Designing a nanobody against a Vibrio acetyltransferase

The surface our binder covers is a mostly helical patch on a GNAT family N-acetyltransferase from the Vibrio harveyi group. It mixes hydrophobic side chains with polar and charged ones, and takes in parts of nearby loops and a strand. The binder is a nanobody of 117 residues. All structures and changes in binding described here are computed predictions, and none has been measured.

Target sequence: MVFDTRKAESDDYEFLFELKKLAEYEPIKAVFGWDENVQRKIHCDEWADDKPTIIQLDGIRIGSYLVQNHSDHLYFGRFFLLPQCQGMGIGSQVLKSVIQLAREKSE

Starting nanobody: QVQLVESGGGLVQAGDSLRLSCAASGRTSGLLIMGWFRQAPGKERERVASIFLGTGVKDYADSVKGRFTISRDNAKRTLYLQMNTLKPEDTAVYYCAAIDELLNSYWGQGTQVTVSS

The two are predicted to dock like this:
């Protein structure tokens, strides 16, 4: 299985919202309720702040994650995969690559 | 693995102000959303206010807009609810709640707010 990554671009904006919604809708609805307008505003603000990394399988967008360099640590999070792409080891491979990058930069 | 502890409840008179605190401990750096809920006797629990921690976006129930303010202090890992112009219908047990980035949910034990006329 071969996947690649790239920085998100404007054409990814709506894909990223729907990807996040697939993962977060039920848990947030269950506790706080889901307000589509509020969630779209949050997405707009996150997009303006920092663009995530897109995960692609054979050129098809399947997921995303966010890596941020902070002064005292590397943030890794906001990891999402389409449901049909979960359980295939992609998450573990992404995590390994991010950890390796962090080790190389701290040298 | 996040623990939430509310404080600041009490008995006050209508028109008074009160500030609730929710101290978060444990792995709080991964929290996504926090908020305040309340439950009056014989009623369902309702959302009062919420804040998305990454963006700072806030959302309020209509019944408290203009009177209540949610805020947080990242250094102290504390969530606040400033309640102004309190009414007897604000009487309830107030709960702090959170969801982390792994979508686990957490609840505090609650703090009683009683507003007498």
């Amino acid at each position: 299985m071969v996947f690649d990554t790239r920085k998100a671009e404007s054409d990814d904006y709506e894909f990223l919202f729907e990807l996040k919604k697939l993962a977060e809708y039920e848990p947030i609805k269950a506790v706080f309720g889901w307000d589509e307008n509020v969630q779209r505003k949050i997405h707009c603000d996150e997009w303006a702040d920092d663009k995530p990394t897109i995960i692609q399988l054979d050129g098809i967008r399947i997921g995303s994650y966010l890596v941020q360099n902070h002064s005292d640590h590397l943030y890794f999070g906001r990891f999402f995969l389409l449901p049909q792409c979960q359980g295939m080891g992609i998450g573990s491979q992404v995590l390994k690559s991010v950890i390796q990058l962090a080790r190389e930069k701290s040298e | 693995q996040v623990q939430l502890v509310e404080s600041g409840g009490g008995l006050v008179q209508a028109g008074d102000s009160l500030r609730l605190s929710c101290a978060a401990s444990g792995r709080t750096s991964g929290l996504l959303i926090m908020g305040w809920f309340r439950q009056a006797p014989g009623k369902e629990r309702e959302r009062v206010a919420s804040i998305f921690l990454g963006t700072g976006v806030k959302d309020y129930a209509d019944s408290v807009k203009g009177r209540f303010t949610i805020s947080r202090d990242n250094a102290k890992r504390t969530l606040y609810l400033q309640m102004n112009t309190l009414k007897p219908e604000d009487t309830a047990v107030y709960y702090c709640a959170a969801i982390d980035e792994l979508l686990n949910s957490y609840w505090g034990q609650g703090t009683q707010v009683t507003v007498s006329s």

Numbering runs sequentially along each chain and follows no antibody scheme. Each variant makes one edit to the current lead, which at first is the starting nanobody.

We begin with Ser105Trp in CDR3, where the serine only grazes the target's Val31. The predicted effect is strongly negative, and the variant has no reliable bound pose. There may be too little room here for an indole ring.

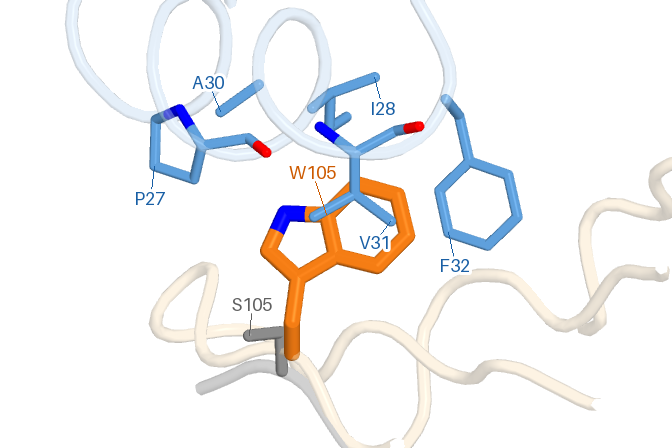
Ser105Trp, laid onto the earlier design's pose near target Val31 and Phe32, with the old side chain gray, the new one orange and target residues blue. Only one of the repeated predictions is pictured each time, with dashes for its possible hydrogen bonds; some don't hold up in repeat predictions, and the text doesn't count them.

Ile99Leu, also in CDR3, alters a residue resting on the target's Ile28, Val31 and Phe32. This variant is predicted to bind better and becomes the current lead. Leucine lies against Ile28, and in later models of the lead against Phe32 too. It gains no new partner, so the contacts do not explain the improvement.

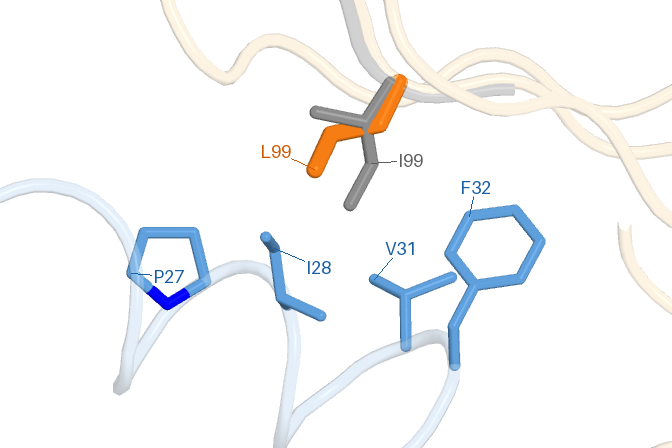
Ile99Leu beside target Ile28, Val31 and Phe32.

In CDR1, Leu32Ile changes a side chain that lightly brushes the target's Glu24 and Arg78. Predicted affinity falls. Isoleucine retains only the faint contact with Glu24. Such marginal contacts explain little, though branching next to the backbone might disturb the loop.

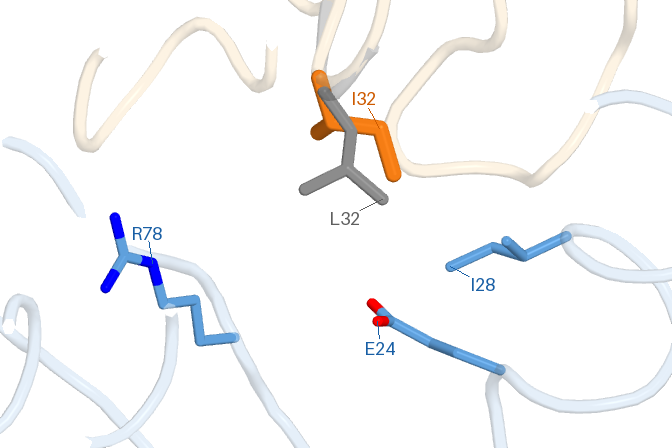
Leu32Ile near target Glu24 and Arg78.

Its neighbor Ile33 sits against the target's Ile28 and Phe32, and the next edit is Ile33Arg. The variant is predicted to bind much worse, and its placement on the target is uncertain. A likely reason is the cost of burying a charge among hydrophobic side chains.

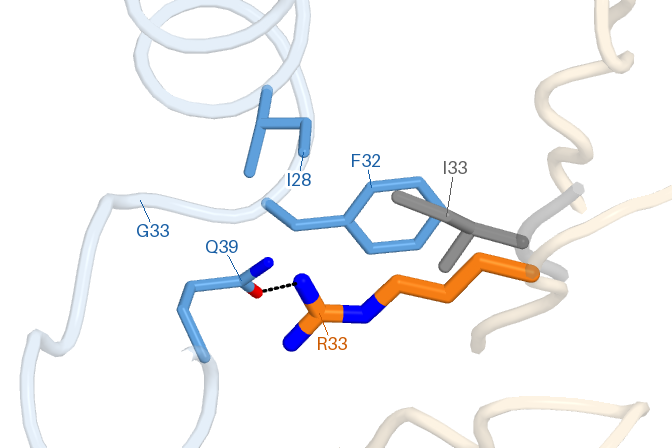
Ile33Arg with target Ile28 and Phe32.

Phe52Ile takes us to CDR2, where the phenyl ring lies against the target's Gln39 and Ile42. Predicted affinity falls sharply, and no trustworthy pose emerges. Isoleucine is still hydrophobic, so the loss probably concerns the reach and flat face of the ring.

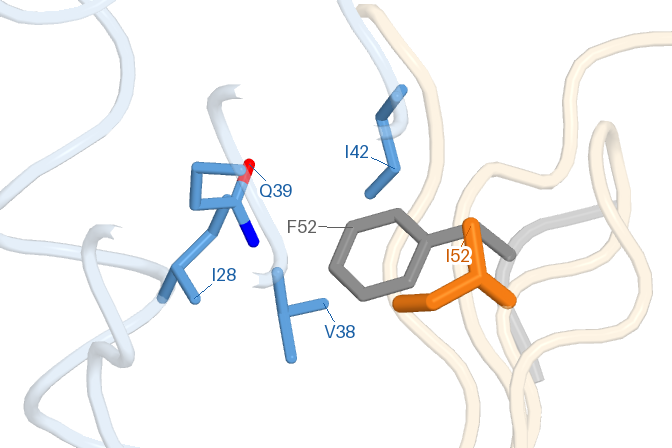
Phe52Ile with target Gln39 and Ile42.

Thr55Trp enlarges a CDR2 residue that contacts the target's Asp45 in the current lead. The predicted effect is negative. Yet tryptophan touches Asp45, Glu46 and Asp49, and the binder's Phe52 gains a contact with the target's Val38. More contact need not help: a large, mostly nonpolar ring may shield these carboxylates from water while offering little in return.

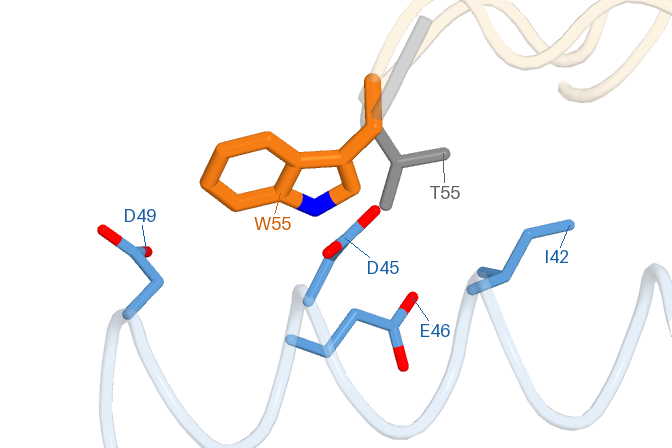
Thr55Trp alongside target Asp45, Glu46 and Asp49.

Phe52Tyr adds a hydroxyl to the ring that meets the target's Gln39 and Ile42. Predicted affinity rises, and this variant takes over as the current lead. Tyrosine stays against Ile42 and forms a hydrogen bond to Gln39. It plausibly gains by keeping the aromatic packing while giving the glutamine's amide a polar partner.

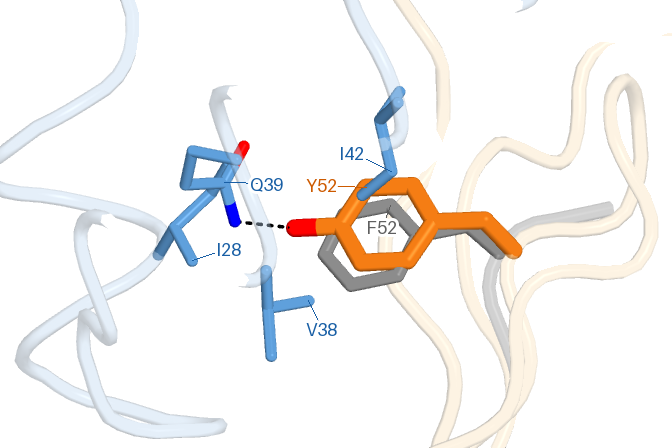
Phe52Tyr beside target Gln39 and Ile42.

The CDR3 edit Glu101Leu replaces a glutamate that is hydrogen bonded to the target's Tyr75. The result is predicted to bind worse. Leucine makes no lasting contact with the target, which suggests that the hydrogen bond is worth having and that hydrophobic bulk cannot stand in for it.

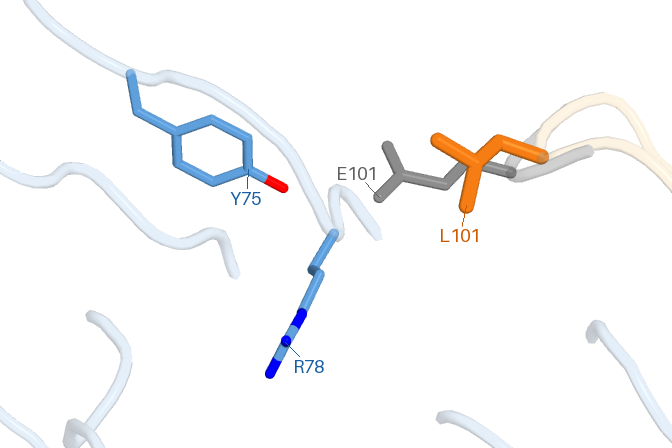
Glu101Leu near target Tyr75 and Arg78.

Asp59Lys reverses the charge of a CDR2 residue that touches the target's Val38 and lies close to the like-charged Asp35. Predicted affinity is essentially unchanged, so the lead keeps aspartate. Lysine does form a salt bridge with Asp35, and the binder's Thr55 picks up the target's Ile42, but the Val38 contact goes. Perhaps these changes offset one another, or water weakens the charge interaction in both cases.

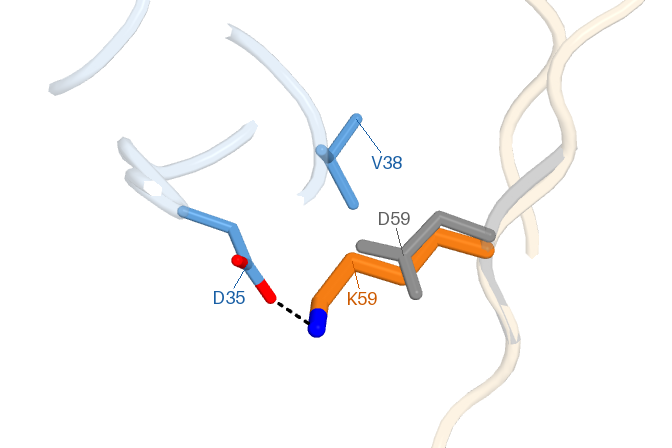
Asp59Lys with target Asp35 and Val38.

Ile33Thr puts a smaller, polar residue at the CDR1 position that rests on the target's Ile28 and Phe32. Here the predicted effect is negative. Threonine still reaches Phe32 but loses Ile28. Taken with the arginine variant, this suggests that the position needs a nonpolar side chain long enough to meet both.

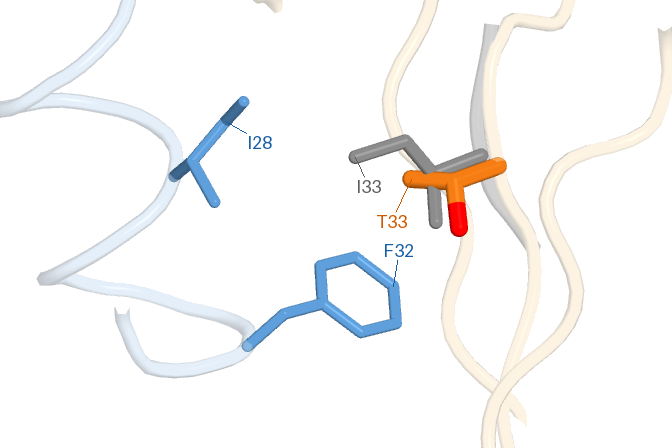
Ile33Thr against target Ile28 and Phe32.

Tyr52Arg exchanges the tyrosine that bonds to the target's Gln39 and leans on Ile42. The predicted effect is large and negative, with no dependable model of the complex. Arginine can donate hydrogen bonds, but its flexible, charged side chain is probably a poor substitute for an aromatic ring.

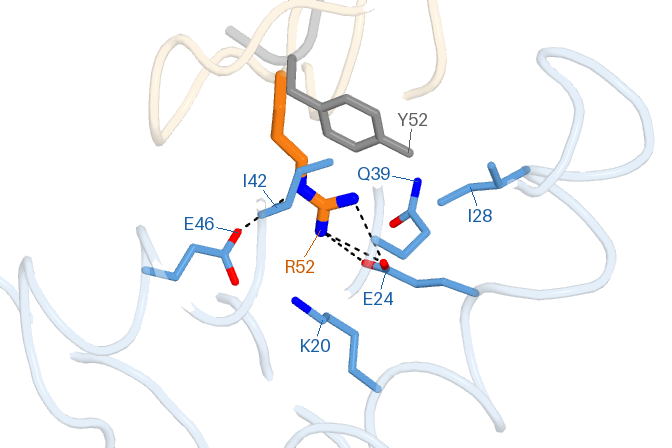
Tyr52Arg among target residues including Ile28, Gln39 and Ile42.

Gly35Ser adds a side chain at the end of CDR1, where the binder's glycine just meets the target's Phe32. This variant is predicted to bind far worse, and its pose cannot be assigned with confidence. Glycine may leave space that the phenyl ring needs, although an effect on the nanobody's own fold is also possible.

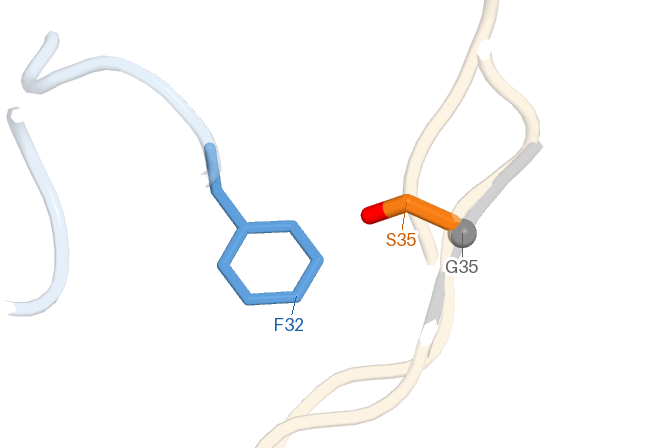
Gly35Ser next to target Phe32.

Back in CDR3, Leu103Tyr changes a residue lying against the target's Glu24 and Pro27. The predicted effect is positive, and the edit is carried into the current lead. Tyrosine keeps both contacts and adds a hydrogen bond to Glu24. The pairing likely works because aromatic rings sit well on proline and a hydroxyl can donate to a carboxylate.

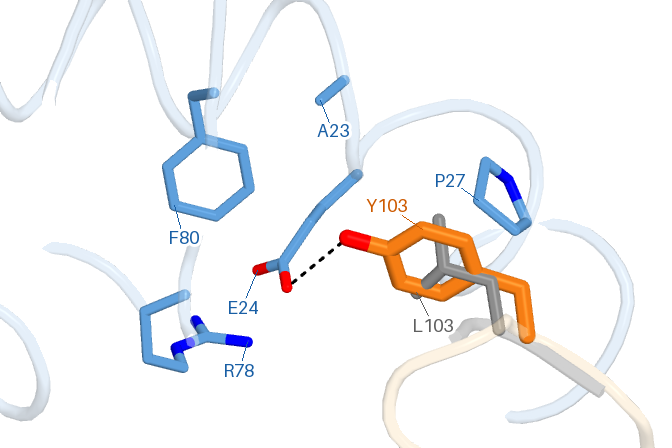
Leu103Tyr beside target Glu24 and Pro27.

Ser105Pro revisits the serine that skims the target's Val31. The predicted effect is neutral, and serine stays. Proline makes the same light contact. Since tryptophan fares so differently, the position seems to accept compact residues while having little room for bulk.

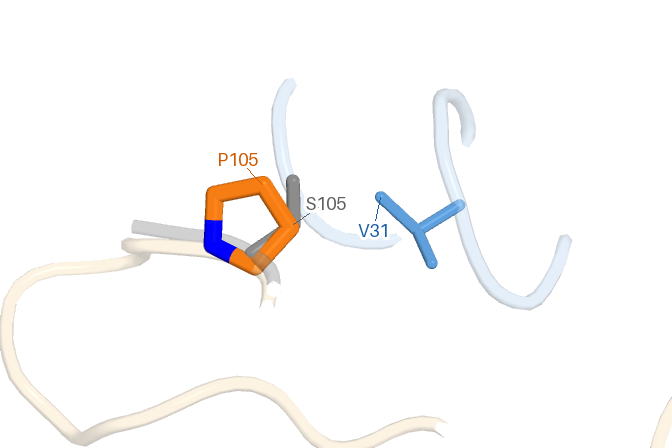
Ser105Pro near target Val31.

Ser29Asp introduces a charge at a CDR1 position with no persistent target contact. Predicted affinity holds level, and the edit is not kept. Aspartate makes no stable contact either, so it presumably lies outside the interface.

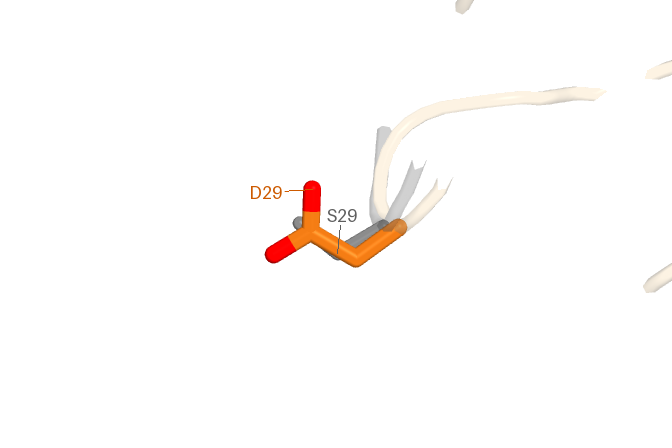
Ser29Asp, with no target residue close enough to be drawn.

Tyr52Trp places a larger ring where tyrosine engages the target's Gln39 and Ile42. The variant is predicted to bind about as well as the current lead, which retains tyrosine. Tryptophan loses the hydrogen bond but lies against Ile28, Gln39 and Ile42, and the wider packing may make up for it. Across the variants at this position, an aromatic ring appears to be the shared requirement.

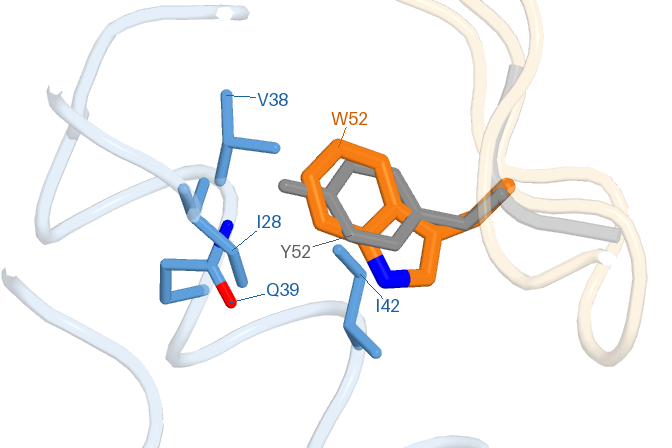
Tyr52Trp with target Ile28, Gln39 and Ile42.

Leu99Thr shortens the CDR3 residue that contacts the target's Ile28 and Phe32. Predicted affinity hardly moves, and leucine remains. Threonine makes only glancing contact with Val31 and Phe32. It is unclear from the contacts why threonine matches leucine when leucine improves on isoleucine.

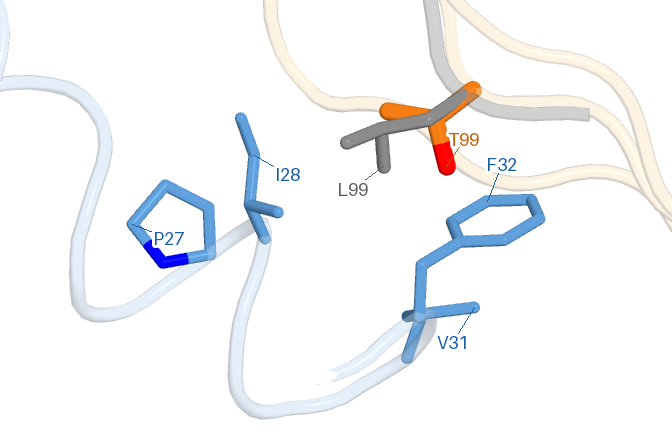
Leu99Thr near target Ile28, Val31 and Phe32.

The best design overall carries Phe52Tyr, Ile99Leu and Leu103Tyr. It is predicted to bind far better than the starting nanobody, and its interface is modelled with confidence.

Final nanobody: QVQLVESGGGLVQAGDSLRLSCAASGRTSGLLIMGWFRQAPGKERERVASIYLGTGVKDYADSVKGRFTISRDNAKRTLYLQMNTLKPEDTAVYYCAALDELYNSYWGQGTQVTVSS

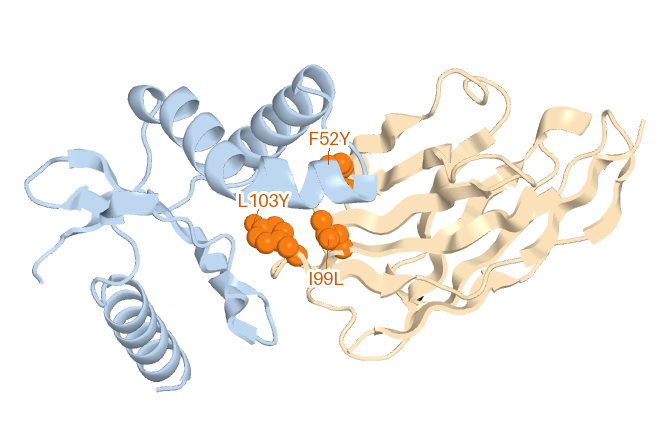
The final complex, with the target pale blue, the binder pale orange and the side chains that differ from the start as orange spheres.

What, then, does this target want? The predictions favor a close hydrophobic fit around its Ile28, Val31 and Phe32. The binder supplies this with isoleucine at position 33 and glycine at 35, along with leucine at 99, where threonine also serves. The binder's Phe37, Arg47 and Ser50 also surround Phe32, with Arg47 hydrogen bonded to its backbone, though these positions are untested.

Around that core, the predictions favor aromatic and hydrogen-bonding side chains: tyrosine or tryptophan at binder position 52 against the target's Gln39 and Ile42, tyrosine at 103 against Glu24 and Pro27, and glutamate at 101 for Tyr75. They disfavor charged or small polar residues at binder position 33, loss of the ring at 52, even a small side chain at 35, isoleucine at 32, and tryptophan at 55 or 105. Reversing the charge at 59 or adding one at 29 brings no predicted gain.